User: The target is a barstar (barnase inhibitor) domain-containing protein from Nocardia.

Target sequence: MAETMSLSQFLAPPDAGSDATAARADARSRRTAGGPVLGALDVGAGPFSGVRFQVPDGYIAREVRGAKMRTTAGVFDEFAAALQFPYYFGDNRDAFDECLRDLDEFVGEAPGYVVVIRDSSGLLADQREDLEWFADAMTQAAEYWAAKGTVFRVVLQQRPPVLSPVELTMADPA

Starting nanobody, numbered sequentially: DVQLVESGGGLVQPGGSLRLSCAASESGYTKGVMAWYRQGPGEQRELVAVILRAGVTLYADSVKGRFTISRDNAKNMVYLLMSNLRPEDTAVYYCNRYQGTPWGQGTQVTVSS

Co-folded model of the target and the binder:
Amino acid sequence: MAETMSLSQFLAPPDAGSDATAARADARSRRTAGGPVLGALDVGAGPFSGVRFQVPDGYIAREVRGAKMRTTAGVFDEFAAALQFPYYFGDNRDAFDECLRDLDEFVGEAPGYVVVIRDSSGLLADQREDLEWFADAMTQAAEYWAAKGTVFRVVLQQRPPVLSPVELTMADPA
Amino acid sequence: DVQLVESGGGLVQPGGSLRLSCAASESGYTKGVMAWYRQGPGEQRELVAVILRAGVTLYADSVKGRFTISRDNAKNMVYLLMSNLRPEDTAVYYCNRYQGTPWGQGTQVTVSS
């Protein structure tokens, strides 16, 4: 059922020359031409604390706290703080989506952006109907950045209900 | 270096309106995330309004509903329409990229009580 890959494979840049058109047609799979966008690393807080340091050179990795994101308003606040959105960007989905496309203006240009969600069992736990919206927002951001040759990925500490992230392992391939 | 020229400031009575303009010297500069800032007497410069790359606008609570940021990329211009002005809106107003440098001279807005 669940696809499995290493953290390093999940974060790696896509292969050059791939045809991405078919992958973009299925936003429900939460994939781009560069592969899956959401990955779950089912480990405790200790092992998870190092994930943002295990990104490729030049990537910008920022941590958000699932326990603070039980509602959509919490998602907006946590992302705004971690990704340096304008202080009063508002609590609407259009502004959120736009800010995710302007990351280079906020946190700087990078070959990749990684959002690390600690305690992701809390993600939208009080507004579970919004989980599909969240996954779509992450996928749309990843598609935007992929078109510019830039990686956008989300690493979840735990698998939230309803979502089907790729299962991640800490082990690198030999 | 980009040059930023703000204009349209002046003296206005409370409740009045002004339209500020900002010209950028580099073609395409205003297509990024653009913002208006202001600095009142003895105060720190503060962010007032933002227009995101694709056109979504954001405002500080103190000006929401009274100010409108817009731009005309063909003219390389950014605007701030200010209505229902209050004495506390008195400041020098600056435009720039969000978190950008350098700064222009600004344009003075004075709302007399």

All structures and binding outcomes here are computed predictions, not measurements.

In the first round, does the nanobody gain or lose affinity with Gly32→Ala + Leu52→Ile + Gly55→Asn?

Model: It loses a great deal of predicted affinity, so the starting design remains the reference. Originally, Leu52 rests against target Glu98 and Cys99, while both glycines only graze the target. The variant cannot be placed reliably, so contacts cannot identify the cause.

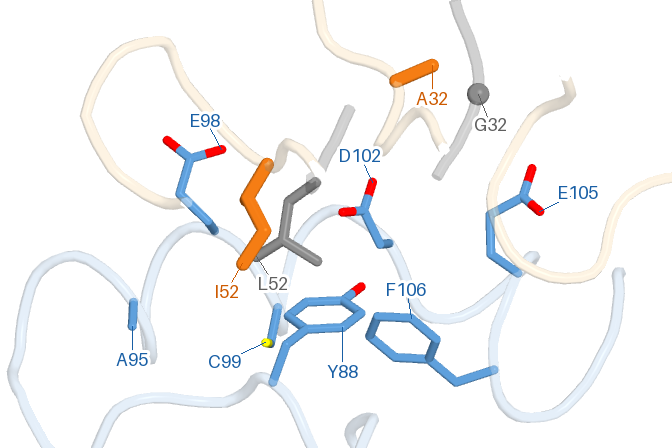
Leu52→Ile and Gly32→Ala near target Glu98, Cys99 and Glu105, with old side chains gray, new ones orange and target residues blue. In every panel, a dashed line is a polar contact in that particular model; the text goes by what most predictions agree on, which may be fewer bonds.

User: Ala54→Arg + Val56→Phe would impair recognition of the target. True?

Model: Not true; predicted recognition improves, and this becomes the reference. In CDR2, Arg54 replaces a backbone hydrogen bond to target Glu98 with a salt bridge, and lies against target Arg101 despite their like charges. Phe56 keeps valine's contacts with target Ala95 and Glu98 and also reaches Asp94. Charge pairing, broader packing or both may outweigh binder Arg53's lost hydrogen bond to target Tyr144.

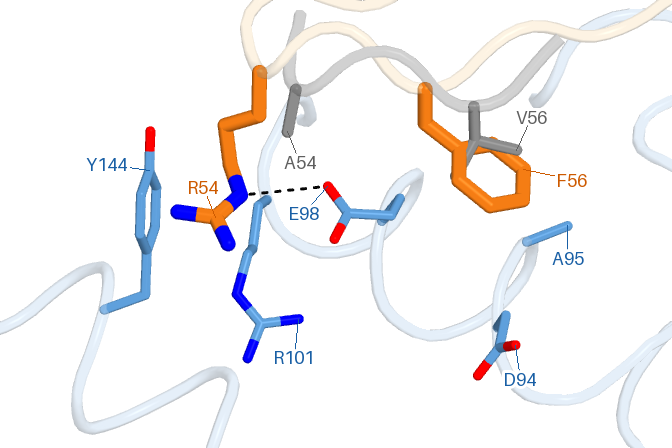
Val56→Phe and Ala54→Arg beside target Asp94, Ala95, Glu98 and Arg101.

User: Does Arg53→Asn + Phe56→His tighten or loosen the modelled complex?

Model: It loosens the modelled complex considerably. Arg53 forms salt bridges with target Asp102, Asp104 and Glu105, whereas Asn53 keeps only a backbone hydrogen bond to Asp102. His56 touches the same residues as phenylalanine but is more polar. Either change could be responsible.

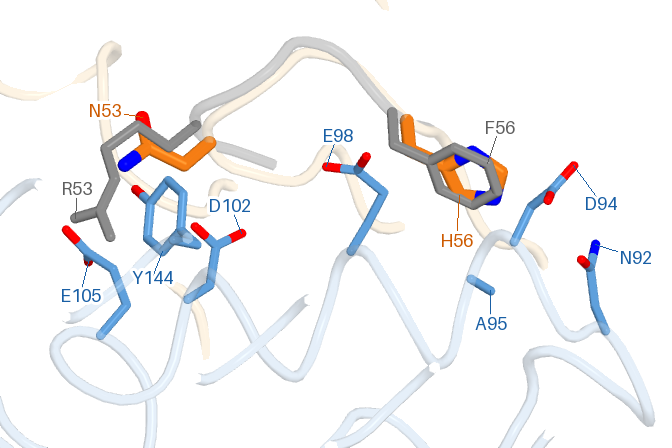
Arg53→Asn and Phe56→His near target Asp94, Glu98, Asp102 and Glu105.

User: Does Val33→Leu + Phe56→Leu gain or lose affinity against the reference?

Model: Predicted affinity falls sharply. In CDR1, Leu33 meets target Asp102, Glu105 and Phe106 as valine does, while Leu56 no longer reaches target Asp94. Despite some new contacts nearby, binder Val50 and Leu52 lose their packing with target Pro86 and Cys99, respectively. The extra bulk at 33 may shift how the nanobody sits.

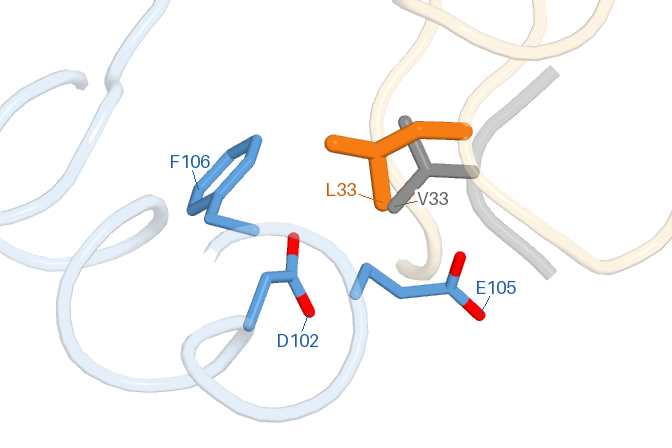
Val33→Leu against target Asp102, Glu105 and Phe106.

User: Is it true that Arg54→Gln + Arg97→Lys would impair recognition?

Model: True, recognition is predicted to suffer. Gln54 gives up the salt bridge to target Glu98 and the packing against Arg101. In CDR3, Lys97 loses arginine's faint contact with target Glu105. The missing charge pair at 54 is a plausible cause, though it is not isolated.

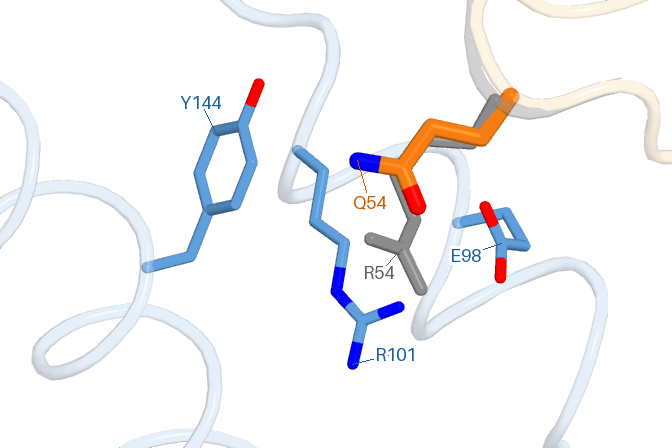
Arg54→Gln near target Glu98, Arg101 and Tyr144.

User: Is the complex tighter or looser with Tyr29→Leu + Gly32→Arg?

Model: It is tighter in the model, and both changes join the reference. In CDR1, Gly32 only brushes target Glu105, but Arg32 lies along it and forms a salt bridge. Position 29 makes no lasting contact either way, so the added positive charge facing this acidic helix is the likelier contributor.

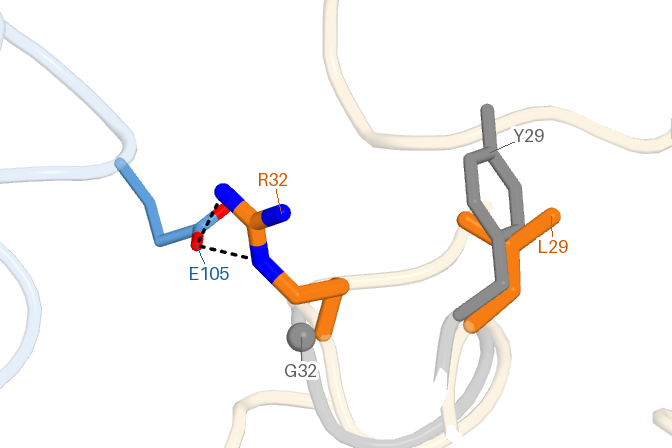
Gly32→Arg and Tyr29→Leu, shown with target Glu105.

User: Does Arg53→Ser + Phe56→Met raise or lower affinity?

Model: Neither; predicted affinity is about the same, and the reference stays. Ser53 gives up three salt bridges but hydrogen-bonds to target Asp102 through both backbone and side chain. Met56 preserves the packing against target Asp94, Ala95 and Glu98. This suggests that Arg53's salt bridges are replaceable, perhaps because a small hydroxyl group fits well here.

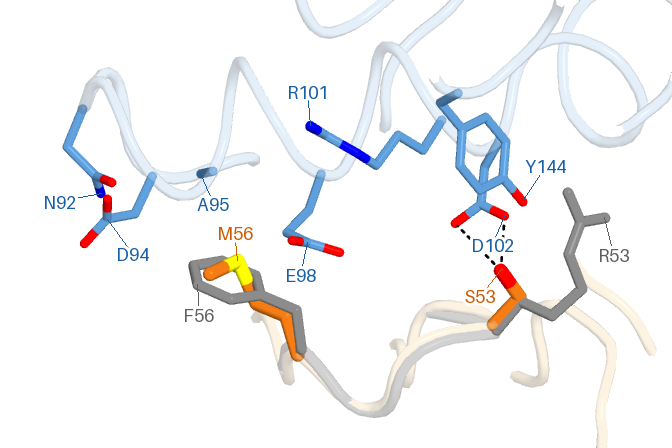
Arg53→Ser and Phe56→Met near target Asp94, Ala95, Glu98 and Asp102.

User: Arg32→Leu + Leu58→Glu would weaken recognition. True?

Model: True, and the predicted loss is large. Leu32 cannot form the salt bridge to target Glu105. In CDR2, Leu58 covers target Pro86, Tyr88 and Phe89; Glu58 leaves Pro86 while adding hydrogen bonds to Tyr88 and Gly90. The lost charge pair and the cost of putting a carboxylate against a hydrophobic patch may both matter.

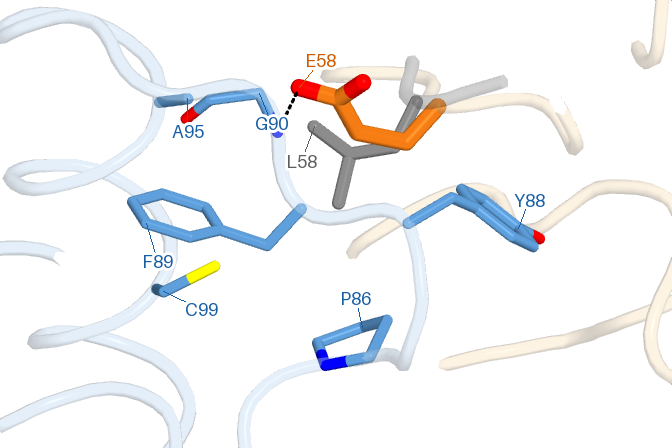
Leu58→Glu beside target Pro86, Tyr88, Phe89 and Gly90.

User: Does Leu52→Tyr + Tyr59→Leu tighten or loosen the complex?

Model: The modelled complex is much looser. In the reference, Leu52 nestles among target Glu98, Cys99 and Phe106, while Tyr59 just skims target Tyr88. A tyrosine may be too large at 52, but without a dependable placement of the variant, that remains a guess.

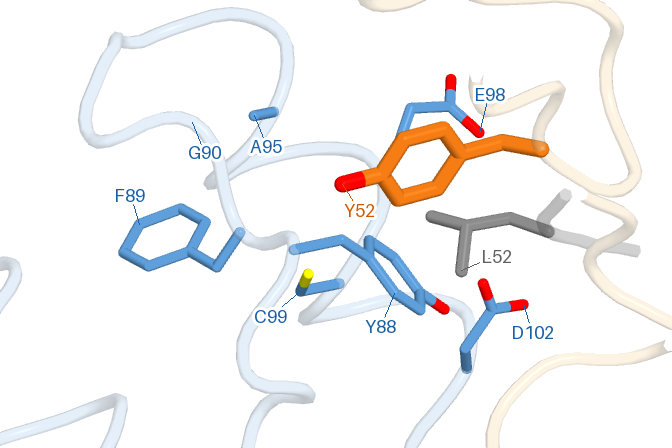
Leu52→Tyr near target Phe89, Ala95, Glu98 and Cys99.

User: Is affinity gained or lost with Leu52→Lys + Leu58→Phe + Tyr59→Val?

Model: It is lost, by a wide predicted margin. Two leucines that pack against the target are replaced together, and the model finds no convincing binding arrangement. Burying a charge at 52 could be costly, though no contacts are available to separate the three changes.

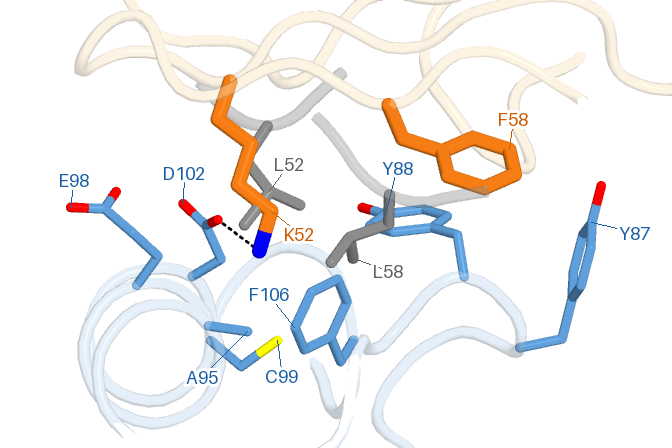
Leu52→Lys and Leu58→Phe near target Tyr88, Glu98, Cys99 and Phe106.

User: Would Leu29→Phe + Lys31→Arg + Arg54→Ala impair recognition?

Model: Yes, predicted recognition declines. Binder positions 29 and 31 make no stable target contact before or after. Ala54 loses the salt bridge to target Glu98 and the packing against Arg101, as glutamine does, which strengthens the inference that arginine is useful here.

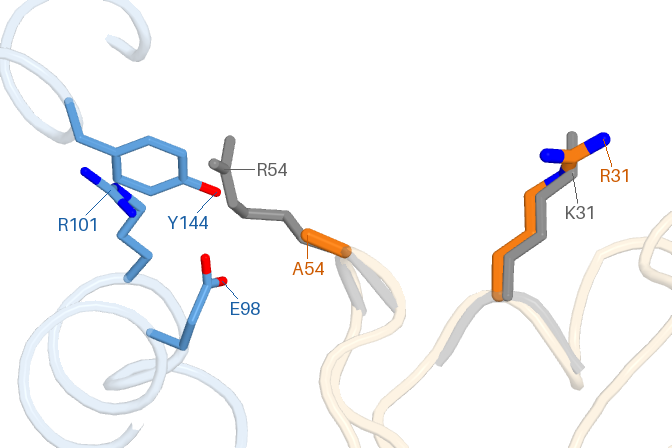
Arg54→Ala and Lys31→Arg, shown with target Glu98, Arg101 and Tyr144.

User: With Leu58→Ser + Tyr98→Val, does the complex tighten or loosen?

Model: It loosens markedly in the model. Ser58 still touches target Phe89 and hydrogen-bonds to the backbone of Tyr88, but leaves Pro86. In CDR3, Tyr98 sits against target Pro86 and Phe106, whereas Val98 holds neither. Both changes remove nonpolar packing, which new hydrogen bonds apparently cannot replace.

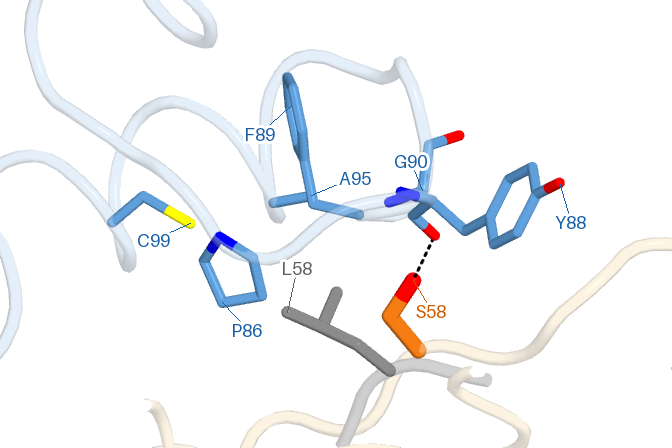
Leu58→Ser beside target Pro86, Tyr88 and Phe89.

User: Does Leu52→Val + Phe56→Trp gain or lose affinity?

Model: It loses heavily in predicted affinity. The shorter Val52 loses target Cys99 and only grazes Glu98, Asp102 and Phe106. Trp56 contacts the same residues as phenylalanine despite its size. An underfilled space at 52 is a reasonable explanation, although the larger ring may also contribute.

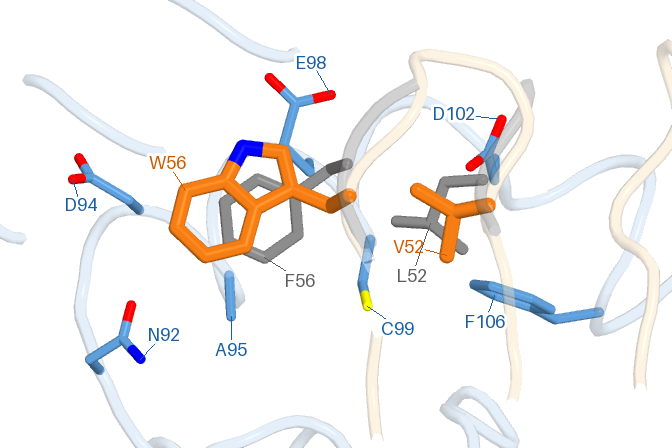
Phe56→Trp and Leu52→Val near target Asp94, Glu98, Cys99 and Phe106.

User: Arg53→His + Leu58→Lys + Arg97→Ala would impair recognition. Is that so?

Model: Yes, the predicted impairment is severe. In the reference, both arginines pair with target Glu105, Arg53 also pairs with target Asp102 and Asp104, and Leu58 covers the hydrophobic patch. Disturbing both regions may be too much, but the variant's position is too uncertain to read its contacts.

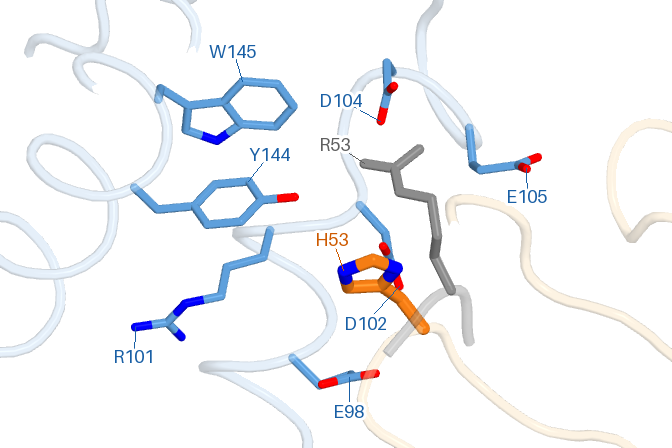
Arg53→His near target Arg101, Asp102, Asp104 and Glu105.

User: Does Tyr59→Val + Tyr98→Trp make the complex tighter or looser?

Model: Looser, according to the model. Trp98 keeps the contacts with target Pro86 and Phe106, and Val59 brushes target Tyr88 as tyrosine does. The contacts do not explain this loss.

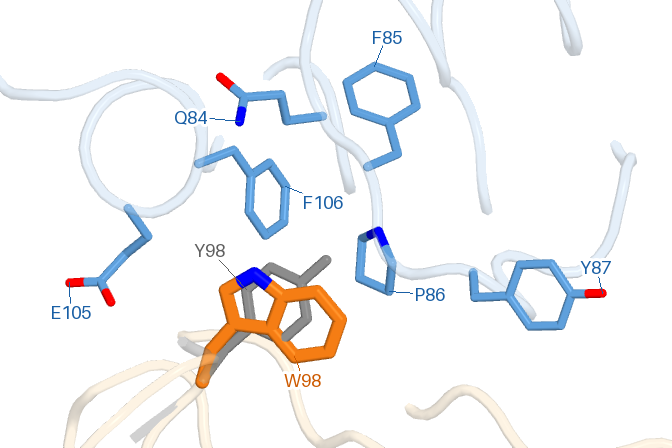
Tyr98→Trp beside target Gln84, Pro86 and Phe106.

User: Does affinity rise or fall with Arg53→Ser + Tyr98→Phe + Gln99→Arg?

Model: Predicted affinity rises, making this the new reference. Ser53 again trades salt bridges for hydrogen bonding to target Asp102, and Phe98 retains the packing against target Pro86 and Phe106. Where Gln99 makes only glancing contacts, Arg99 lies against target Gln84 and hydrogen-bonds to its backbone. That added anchor may help, but no single change can take the credit.

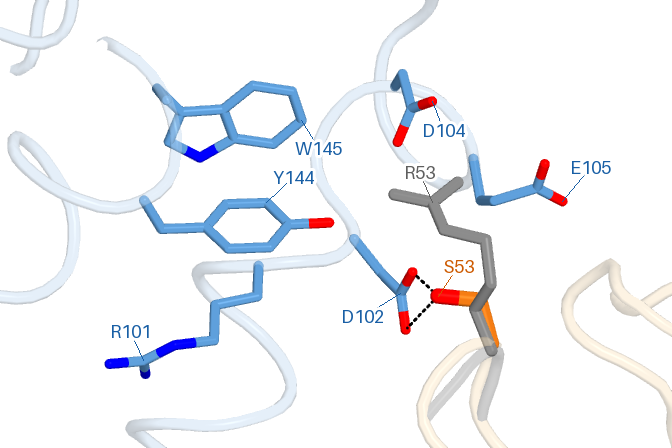
Arg53→Ser near target Arg101, Asp102, Asp104 and Glu105.

User: Which design is best overall?

Model: This last reference, which is predicted to bind far better than the start. It carries Tyr29→Leu + Gly32→Arg + Arg53→Ser + Ala54→Arg + Val56→Phe + Tyr98→Phe + Gln99→Arg.

Final sequence: DVQLVESGGGLVQPGGSLRLSCAASESGLTKRVMAWYRQGPGEQRELVAVILSRGFTLYADSVKGRFTISRDNAKNMVYLLMSNLRPEDTAVYYCNRFRGTPWGQGTQVTVSS

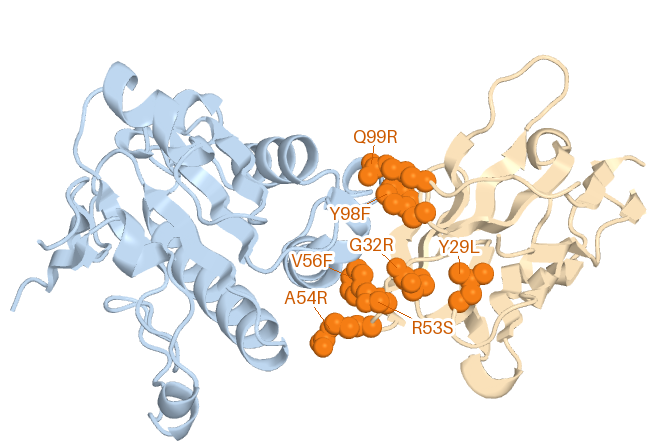
The whole final complex, with the target pale blue, the binder pale orange and side chains that differ from the start as orange spheres.

User: What does this target want from a binder?

Model: The predictions favor arginines facing its acidic helix: binder Arg32 and Arg97 at target Glu105, and binder Arg54 at target Glu98. At binder position 53, serine appears able to replace arginine against target Asp102, while binder Arg99 reaches the target loop at Gln84.

They also favor closely fitted hydrophobic side chains. Binder Val33 meets target Phe106, Leu52 meets target Glu98 and Cys99, and Leu58 covers target Pro86 and Phe89. Phenylalanine, or perhaps methionine, suits binder position 56 over target Asp94, Ala95 and Glu98. Phenylalanine or tyrosine suits position 98, against target Pro86 and Phe106.

The predictions argue against replacing binder Leu52, enlarging Val33, putting polar or charged residues at 58, removing Arg32 or Arg54, or using valine or tryptophan at 98. Because every round combines changes, each of these preferences remains an inference.